# Designing a minibinder against a bacterial DUF3108 domain-containing protein

Target, a bacterial DUF3108 domain-containing protein: MRATRIWLWLAVTALIILFTTGKCSAESLRDYYPLHAGDQWQYSIYRKEIGLRDTSYMERKITAIVTFEGKEYFEIKEGDIIFYQRYNASGDTLWEYDKASQREFIKYHVVVNTLEKDVCLPWRFLPDSFEGWISCTSSIDTPAGNFEDAICHIYYRYYETLFGTGRRETLCFARDIRLVRVNNWRVNEIHEISQIVWSLTYAKVNGIEYGIKRTAMANSAWGQIKSVFR

Starting minibinder: MERIKLDFTVTVDDVDLTFDDFRLVAGKRSPGDYTLFYYEAKDLPLQLDIFAKPKSGLARVDVFYNDGDLVDSFIVPYTEE

Predicted starting complex, target first:
């Protein structure tokens, strides 16, 4: 009699655990952080501070596949900075290789949200370096397009100062593209607010293009033309 | 998790919202002297960050769009339930 009830409790517990853990899939990370040779992204970066507003541009390209210690990595160039990234075999963990230390670290991995019992977001993935994380979905409008159902991850880093002075970073990823928006809010100890906003202006992912590709010469020419003809 | 009550109105795109238009999603105690509560609007793509400080009885409320763009920021008293 009591052994039957124990088995029923174990079965119910196993079903609950299986149900909650089985809803967060590794395919979500690959879908929102694709890696193909020749992939590229261009962003506008808007910086807002008291008395300063500035827009700059940056590009990321996957330029090669390289091998370190028997493992293949995608080589990603961002100006003079180079990143090396790979998925593990199951695709639920994105590794980055640090060439200086000759070690891998986890860039992103799939997790179940444990901050609140009623939340399990299949698109959650965490960088190692931030305290606190919340995930939501949003429609993101950019020069490269409108991206519905983007996954937006919210990361907090707070200083020990009055009323949560610190940083809030929101990273929004679109299916089959990667990062389409960053909102980085900072509040300093005298309550000055600054903002950095990244917006996708162009992407080429697995041969599919979004937006209009910008060149360094064209960007420079258009910037000078605008200032002359205001 | 502790429940809190705030009294405010924030206007977004000509729509007036109060605390009751948001639902609690998560809360986390900071290493500092505050608790962070995260709320989402029931029917709009809006978020609240609420930094509640028990010693002062005051909370900072930051209102964001879901893409992280700031709508408004203010300080109000709060009560615990």
């Amino acid at each position: 009699m009591r052994a039957t009830r124990i088995w029923l409790w174990l079965a119910v517990t196993a079903l609950i655990i299986l149900f909650t853990t089985g809803k967060c899939s590794a395919e979500s990370l690959r879908d929102y952080y694709p890696l193909h040779a020749g992939d590229q992204w261009q962003y506008s970066i808007y910086r807002k501070e008291i008395g300063l507003r500035d827009t700059s541009y940056m590009e990321r390209k996957i330029t090669a596949i390289v091998t370190f210690e028997g493992k293949e990595y995608f080589e990603i160039k961002e100006g003079d900075i180079i990143f090396y990234q790979r998925y593990n075999a199951s695709g639920d963990t994105l590794w980055e290789y640090d060439k200086a230390s000759q070690r891998e670290f986890i860039k992103y991995h799939v997790v179940v949200n444990t901050l609140e019992k009623d939340v399990c977001l299949p698109w959650r993935f965490l960088p190692d370096s931030f305290e606190g994380w919340i995930s939501c979905t949003s429609s993101i409008d950019t020069p490269a397009g409108n991206f519905e159902d983007a996954i937006c991850h919210i990361y907090y880093r707070y200083y020990e100062t009055l009323f949560g002075t610190g940083r809030r970073e929101t990273l929004c990823f679109a299916r089959d593209i990667r990062l389409v928006r960053v909102n980085n809010w900072r509040v300093n100890e005298i309550h000055e607010i600054s903002q950095i906003v990244w917006s996708l202006t162009y992407a080429k992912v697995n041969g599919i293009e979004y937006g209009i590709k910008r060149t360094a010469m064209a960007n420079s020419a258009w910037g000078q033309i605008k200032s002359v003809f205001r | 998790m502790e429940r809190i009550k705030l009294d405010f109105t924030v206007t977004v795109d000509d729509v007036d919202l109060t605390f009751d238009d948001f639902r609690l999603v998560a809360g986390k105690r900071s290493p500092g002297d505050y608790t962070l509560f995260y709320y989402e609007a029931k029917d709009l793509p809006l978020q609240l960050d609420i930094f509640a400080k028990p010693k002062s009885g005051l909370a900072r409320v930051d209102v964001f769009y879901n893409d992280g763009d700031l709508v408004d920021s203010f300080i109000v008293p709060y009560t615990e339930e």

All structures and outcomes described here are predictions from computer models, and none has been checked by experiment.

## The binder's central strands

Candidate 1 combines D49→E, L58→A and N66→G. In the starting binder, D49 forms a salt bridge with target R168 and a hydrogen bond with target Y156, L58 rests against target F163, and N66 grazes the target around C136. The candidate ranks far worse, with no reliable bound structure. A longer acid may misalign the polar contacts, and alanine offers less hydrophobic surface, but these effects cannot be separated.

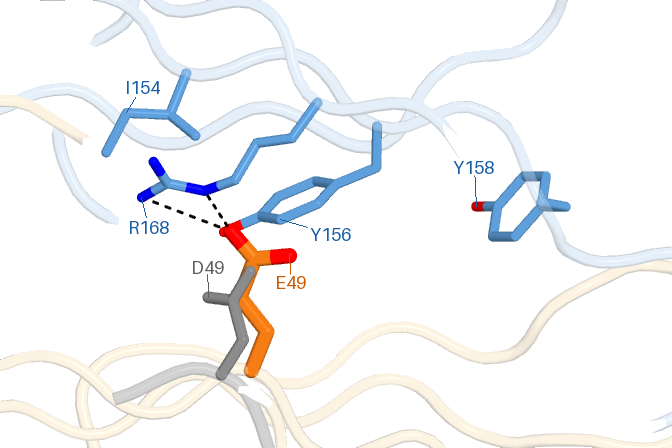
D49→E near target Y156 and R168, with the old side chain in gray, the new one in orange and target residues in blue. Throughout, dashed lines are the polar contacts of just the one model drawn; some don't hold up in repeat predictions, and the text doesn't count them.

Candidate 2 makes one substitution, Y38→M, replacing a ring that lies against target I134 and I154. It comes out behind in the prediction. Methionine contacts target W133 and Y156 instead, which suggests that a flexible chain covers the isoleucines less well than a broad ring does.

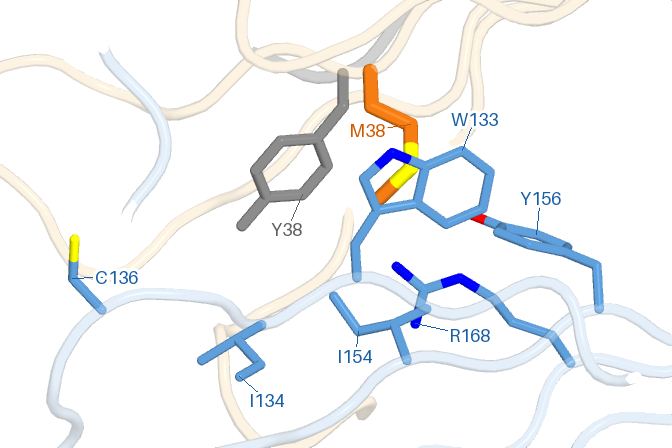
Y38→M among target W133, I134, I154 and Y156.

Candidate 3 carries V25→K, K53→M, F64→W and N66→Y. Binder V25 has no stable contact, K53 leans on target L162, F64 sits against target R168 and W185, and N66 is only in light contact. The modelled interface deteriorates, and the binder's placement becomes uncertain. Larger rings at 64 and 66 could crowd one another, although any of the substitutions may be responsible.

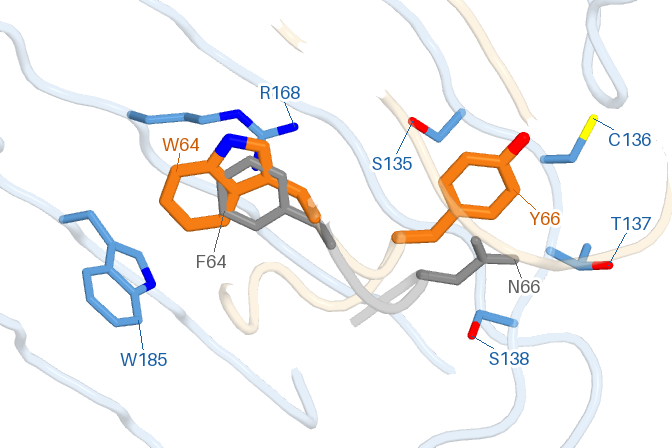
N66→Y and F64→W beside target C136, T137, R168 and W185.

Candidate 4 introduces E2→L, Y34→I and G57→K. Of the original residues, only Y34 engages the target, at Y158. This set is predicted to boost binding and becomes the current lead. I34 now meets target T161, and binder E40 gains a hydrogen bond to target S135, while L2 and K57 make no lasting contact. Isoleucine suits a β-strand and may fit better beside the target loop, but it is not tested alone.

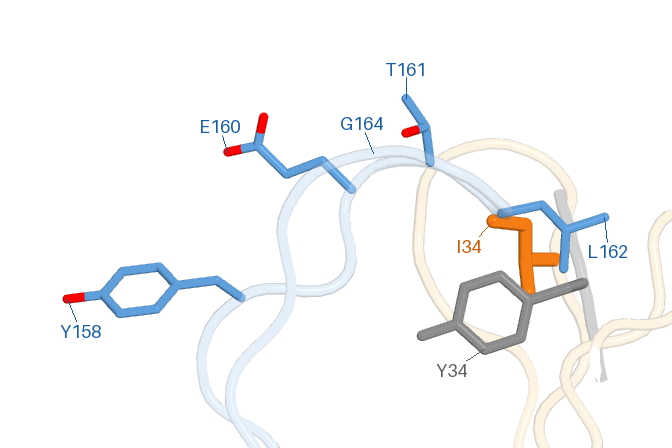
Y34→I near target Y158 and T161.

## The aromatic patch and the acidic loop

Candidate 5 applies K28→M, L36→N, F51→W and D67→E to the current lead. Binder K28 and L36 both contact target W133, L36 also meets Y156, and F51 lies on target Y159. Binder D67 makes a salt bridge with target R181 and a backbone hydrogen bond with N183. The candidate falls far behind in the prediction and has no dependable binding mode. A polar amide among aromatic rings is one plausible cost, and a longer acid in the loop is another.

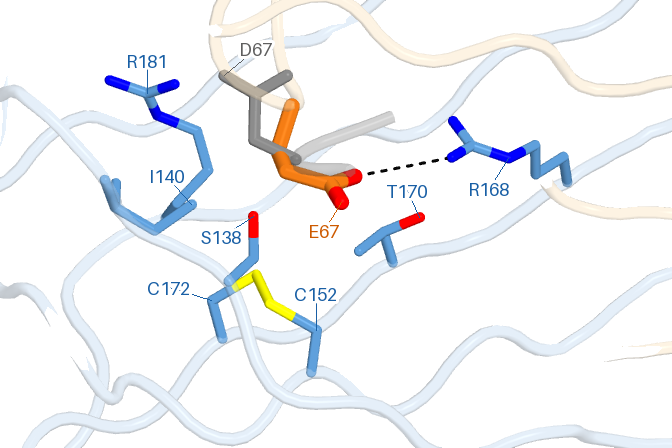
D67→E near target I140, T170 and R181.

In candidate 6, D67→E accompanies A26→R, F51→L and A52→P. Binder A26 sits against target W133, F51 against Y159, and A52 has no regular partner. The modelled interface deteriorates sharply, leaving no trustworthy structure. Proline lacks the backbone NH used to pair strands and may disturb the binder's sheet. The recurrence of D67→E casts suspicion on it without establishing a cause.

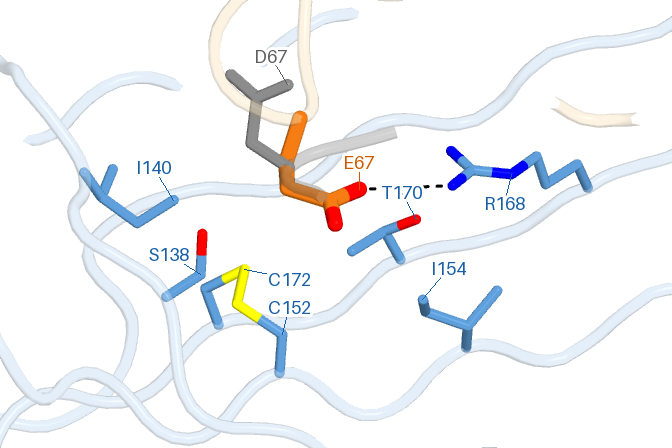
D67→E with target S138, I140, T170 and C172.

Candidate 7 tests G32→V at a loop position with no persistent target contact. It ranks worse. Valine only brushes target Y159, E160 and T161, while binder K28 loses target W133 and binder E40 loses its bond to S135. Glycine may allow a loop shape that a branched residue resists.

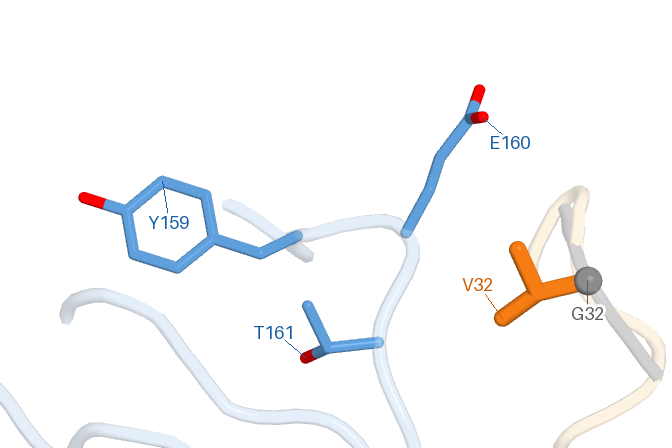
G32→V beside target Y159, E160 and T161, with the old binder laid onto the new pose.

Candidate 8 brings together G27→A, L36→Y and K53→R. Binder G27 skims target W133, L36 contacts W133 and Y156, and K53 rests on L162. The combination is predicted to diminish binding. The binder shifts: Y36 meets target I134 and Y156, A27 loses contact, and R53 only grazes the loop around target L162. Binder K28 and Y38 leave W133, and D49 loses its hydrogen bond to Y156. The bulkier residue at 36 may displace the sheet, at a cost that new contacts with target Y158 do not repay.

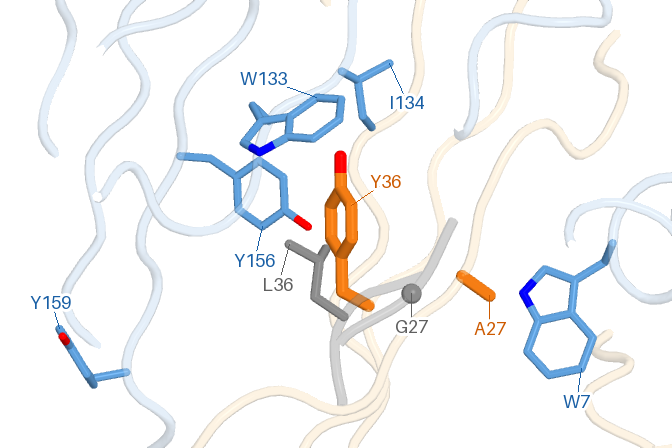
L36→Y and G27→A near target W133, I134 and Y156.

Candidate 9 contains L36→E, K53→R, F64→Q and D67→N. The original residues contact target W133 and Y156, L162, R168 and W185, and R181 and N183, respectively. It ranks much worse, and the model cannot place it reliably. Making hydrophobic positions polar while removing the charge that pairs with R181 probably weakens several parts of the interface together.

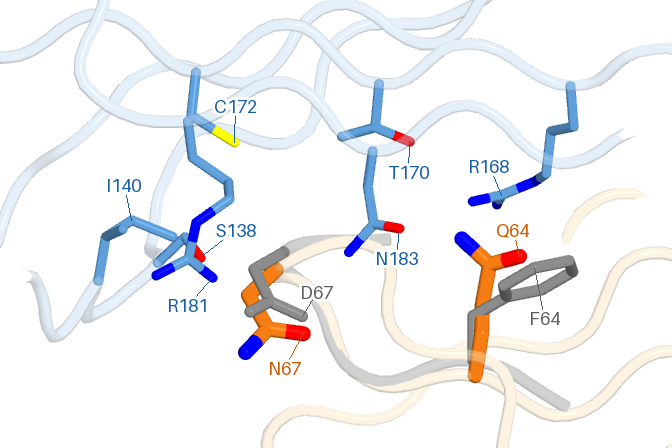
D67→N and F64→Q near target R168, R181 and N183, with the variant laid onto the earlier design's pose.

## The surface around target W185 and I134

Candidate 10 makes S30→L, S56→T, L70→S and S73→T. Binder L70 lies against target W185, and the serines have no consistent contact. The modelled interface improves, so this becomes the current lead. In a shifted pose, S70 hydrogen-bonds to W185, T73 meets target I193, and L30 and T56 remain unengaged. Binder D62 gains contact with W185 and Y38 with I134, although the hydrogen bonds from binder E40 and G68 disappear. A small hydroxyl at 70 and an added methyl at 73 may let this edge settle better, but the credit belongs to the set.

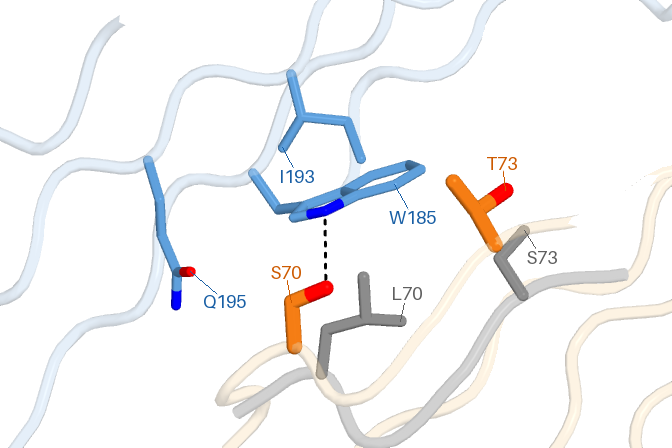
L70→S and S73→T with target W185, I193 and Q195.

Candidate 11 tries Y38→F, F51→L, K53→N and S70→P. In the current lead, Y38 covers target I134 and I154, F51 and K53 contact target F163, and S70 bonds to W185. The candidate comes out behind in the prediction. F38 trades I134 for W133, L51 moves to Y159, N53 loses contact, and P70 rests on W185 and Q195 without the hydrogen bond. Binder E40 also approaches target D118, so charge repulsion may add to these losses.

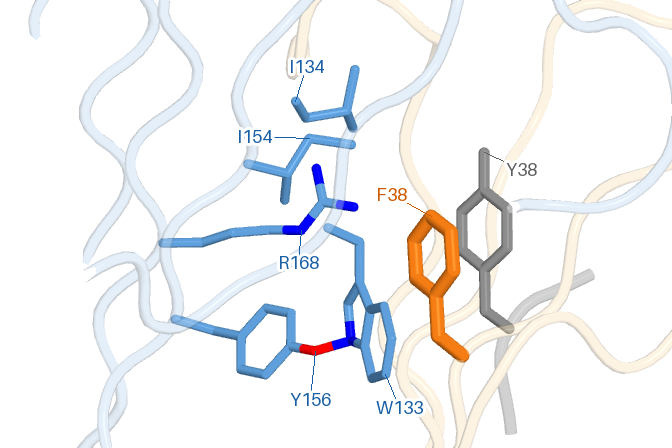
Y38→F among target W133, I134 and I154.

Candidate 12 combines L36→V, Y38→V, S70→E and I75→V. The old side chains meet target W133 and Y156, I134 and I154, W185, and F163, respectively. Predicted binding diminishes greatly. As the binder moves, V36 contacts I134 and Y156, V38 keeps only I134, and E70 and V75 merely skim the target. Binder L58 and R60 also leave F163. The valines are probably too short to preserve the original fit.

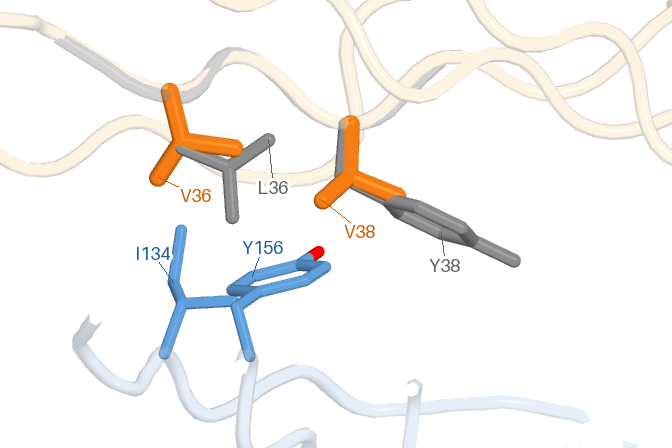
Y38→V and L36→V beside target I134 and Y156, with the old binder laid onto the new pose.

Candidate 13 carries Y38→R, D67→N and S70→G. Binder Y38 covers the target isoleucines, D67 contacts I140, R181 and N183, and S70 bonds to W185. It ranks far worse and yields no credible bound structure. Placing a charge on a hydrophobic patch, neutralizing a salt bridge partner and removing a hydroxyl could each contribute.

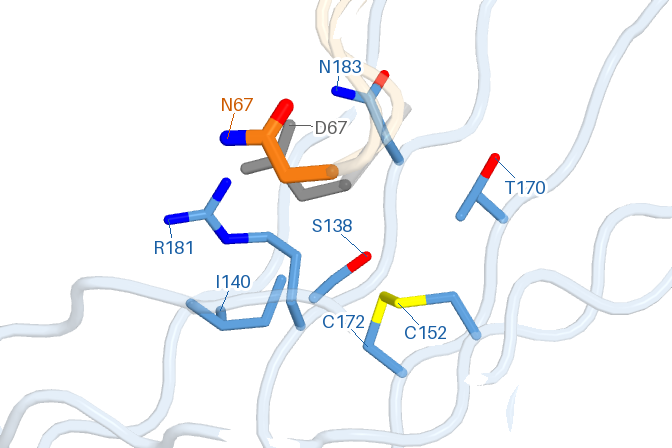
D67→N near target I140, R181 and N183.

## Around target R168 and the neighboring strands

Candidate 14 makes Q47→N alone, shortening a side chain that hydrogen-bonds to target R168. It comes out ahead in the prediction and becomes the current lead. Asparagine keeps the bond while the pose adjusts, bringing binder I34 against target T161 and taking L58 and R60 off target F163. The shorter amide may hold R168 with less flexibility, though the contacts alone do not explain the gain.

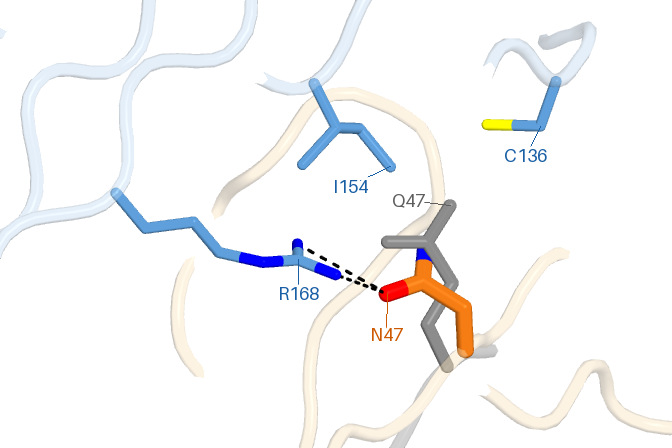
Q47→N with target C136, I154 and R168.

Candidate 15 tests E40→Y, where the glutamate lightly touches target S135 and C136. The modelled interface deteriorates severely. Tyrosine only grazes target D118, while binder V25 gains target V119 and L58 regains F163. These contacts do not account for so large a drop.

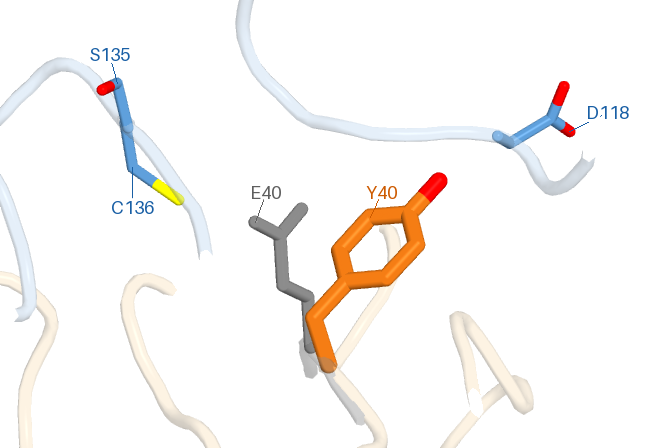
E40→Y near target D118, S135 and C136.

Candidate 16 introduces F64→M at the ring that rests against target R168 and W185. This is predicted to diminish binding greatly. Methionine keeps both partners, while binder I34 loses target T161 and L58 regains F163. Touching the same residues seems insufficient: a flat, rigid ring probably fits against arginine and tryptophan better than a flexible chain.

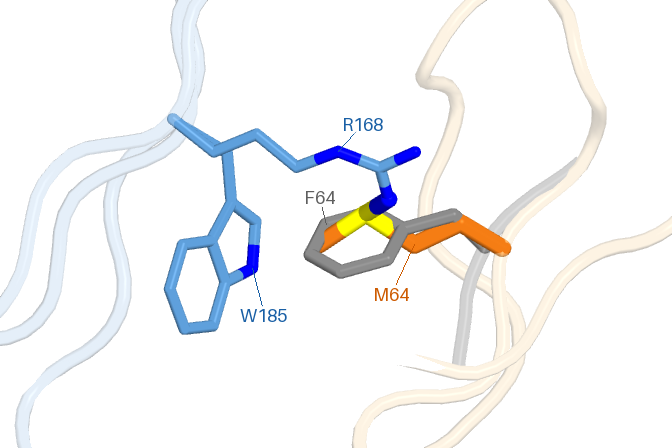
F64→M beside target R168 and W185.

Candidate 17 isolates L36→E, replacing a leucine that lies on target Y156. It ranks much worse. Glutamate scarcely reaches Y156, the binder shifts, and its D67 no longer nestles against target R181. A carboxylate is costly to remove from water, which likely makes it a poor partner for this aromatic surface.

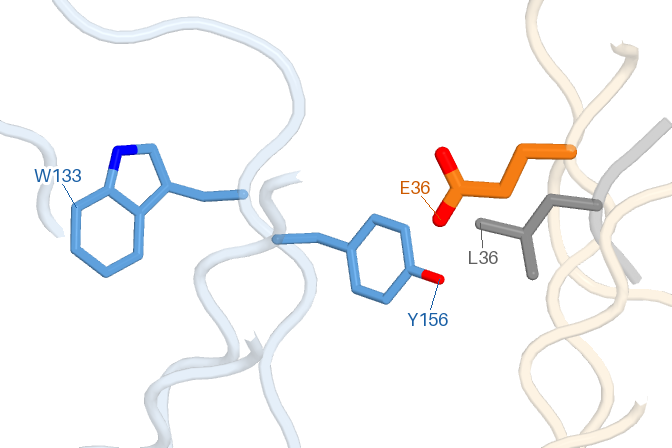
L36→E near target W133 and Y156.

Candidate 18 combines I34→L, R60→H, G68→A and I75→M. Binder I34 contacts target T161 and R60 contacts Y159. G68 lightly touches target T170, N183 and Q195, and I75 brushes L162 and H191. The candidate comes out far behind in the prediction, without a reliable placement. Alanine may strain the loop, or histidine may lack arginine's reach, but no single cause can be assigned.

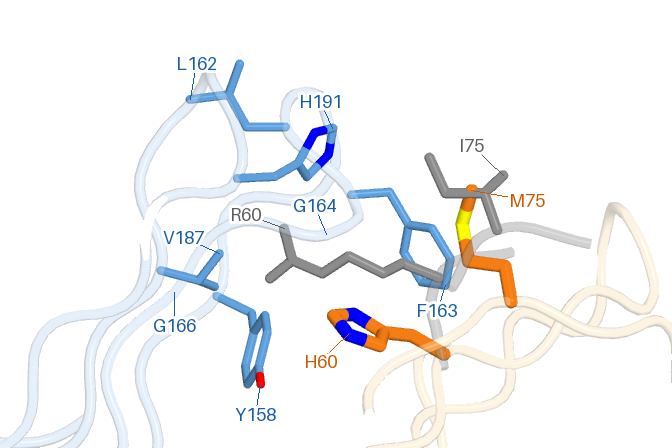
R60→H and I75→M near target Y158, L162, F163 and H191.

## What the target asks of a binder

Candidate 14 is the best design overall, ranking far better than the start with a confidently predicted interface. It carries E2→L, Y34→I and G57→K from candidate 4, S30→L, S56→T, L70→S and S73→T from candidate 10, and its own Q47→N.

Final sequence: MLRIKLDFTVTVDDVDLTFDDFRLVAGKRLPGDITLFYYEAKDLPLNLDIFAKPKTKLARVDVFYNDGDSVDTFIVPYTEE

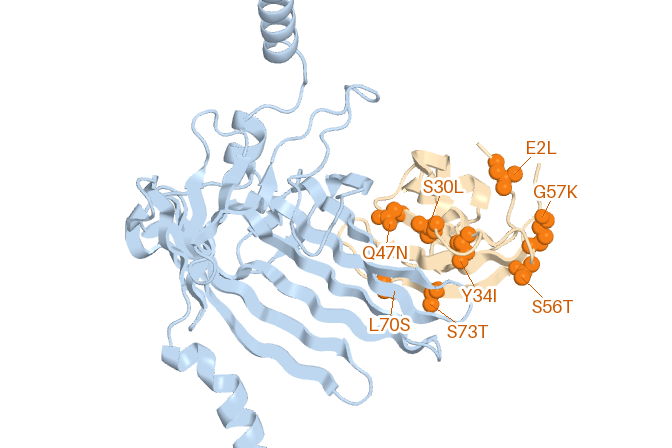
The whole final complex, with the target in pale blue, the binder in pale orange and side chains that differ from the start as orange spheres.

The predictions favor a binder sheet with well-fitted hydrophobic side chains: L36 on target Y156, Y38 across target W133, I134 and I154, and F64 against target R168 and W185. Single substitutions support all three choices. Binder A26 and K28 on target W133, F51 and R60 on target Y159, and I34 on target T161 extend this surface.

Short polar side chains are favored around it. Binder N47 and D49 engage target R168, D67 pairs with R181, D69 pairs with K48, and S70 bonds to W185, with T73 on I193 nearby. Of these, only the preference for asparagine over glutamine at 47 is isolated. Every candidate that alters D67 ranks far worse, though always with other substitutions present.

The predictions argue against a negative charge at binder position 36, methionine in place of the rings at 38 and 64, tyrosine at 40, and valine in place of the loop glycine at 32.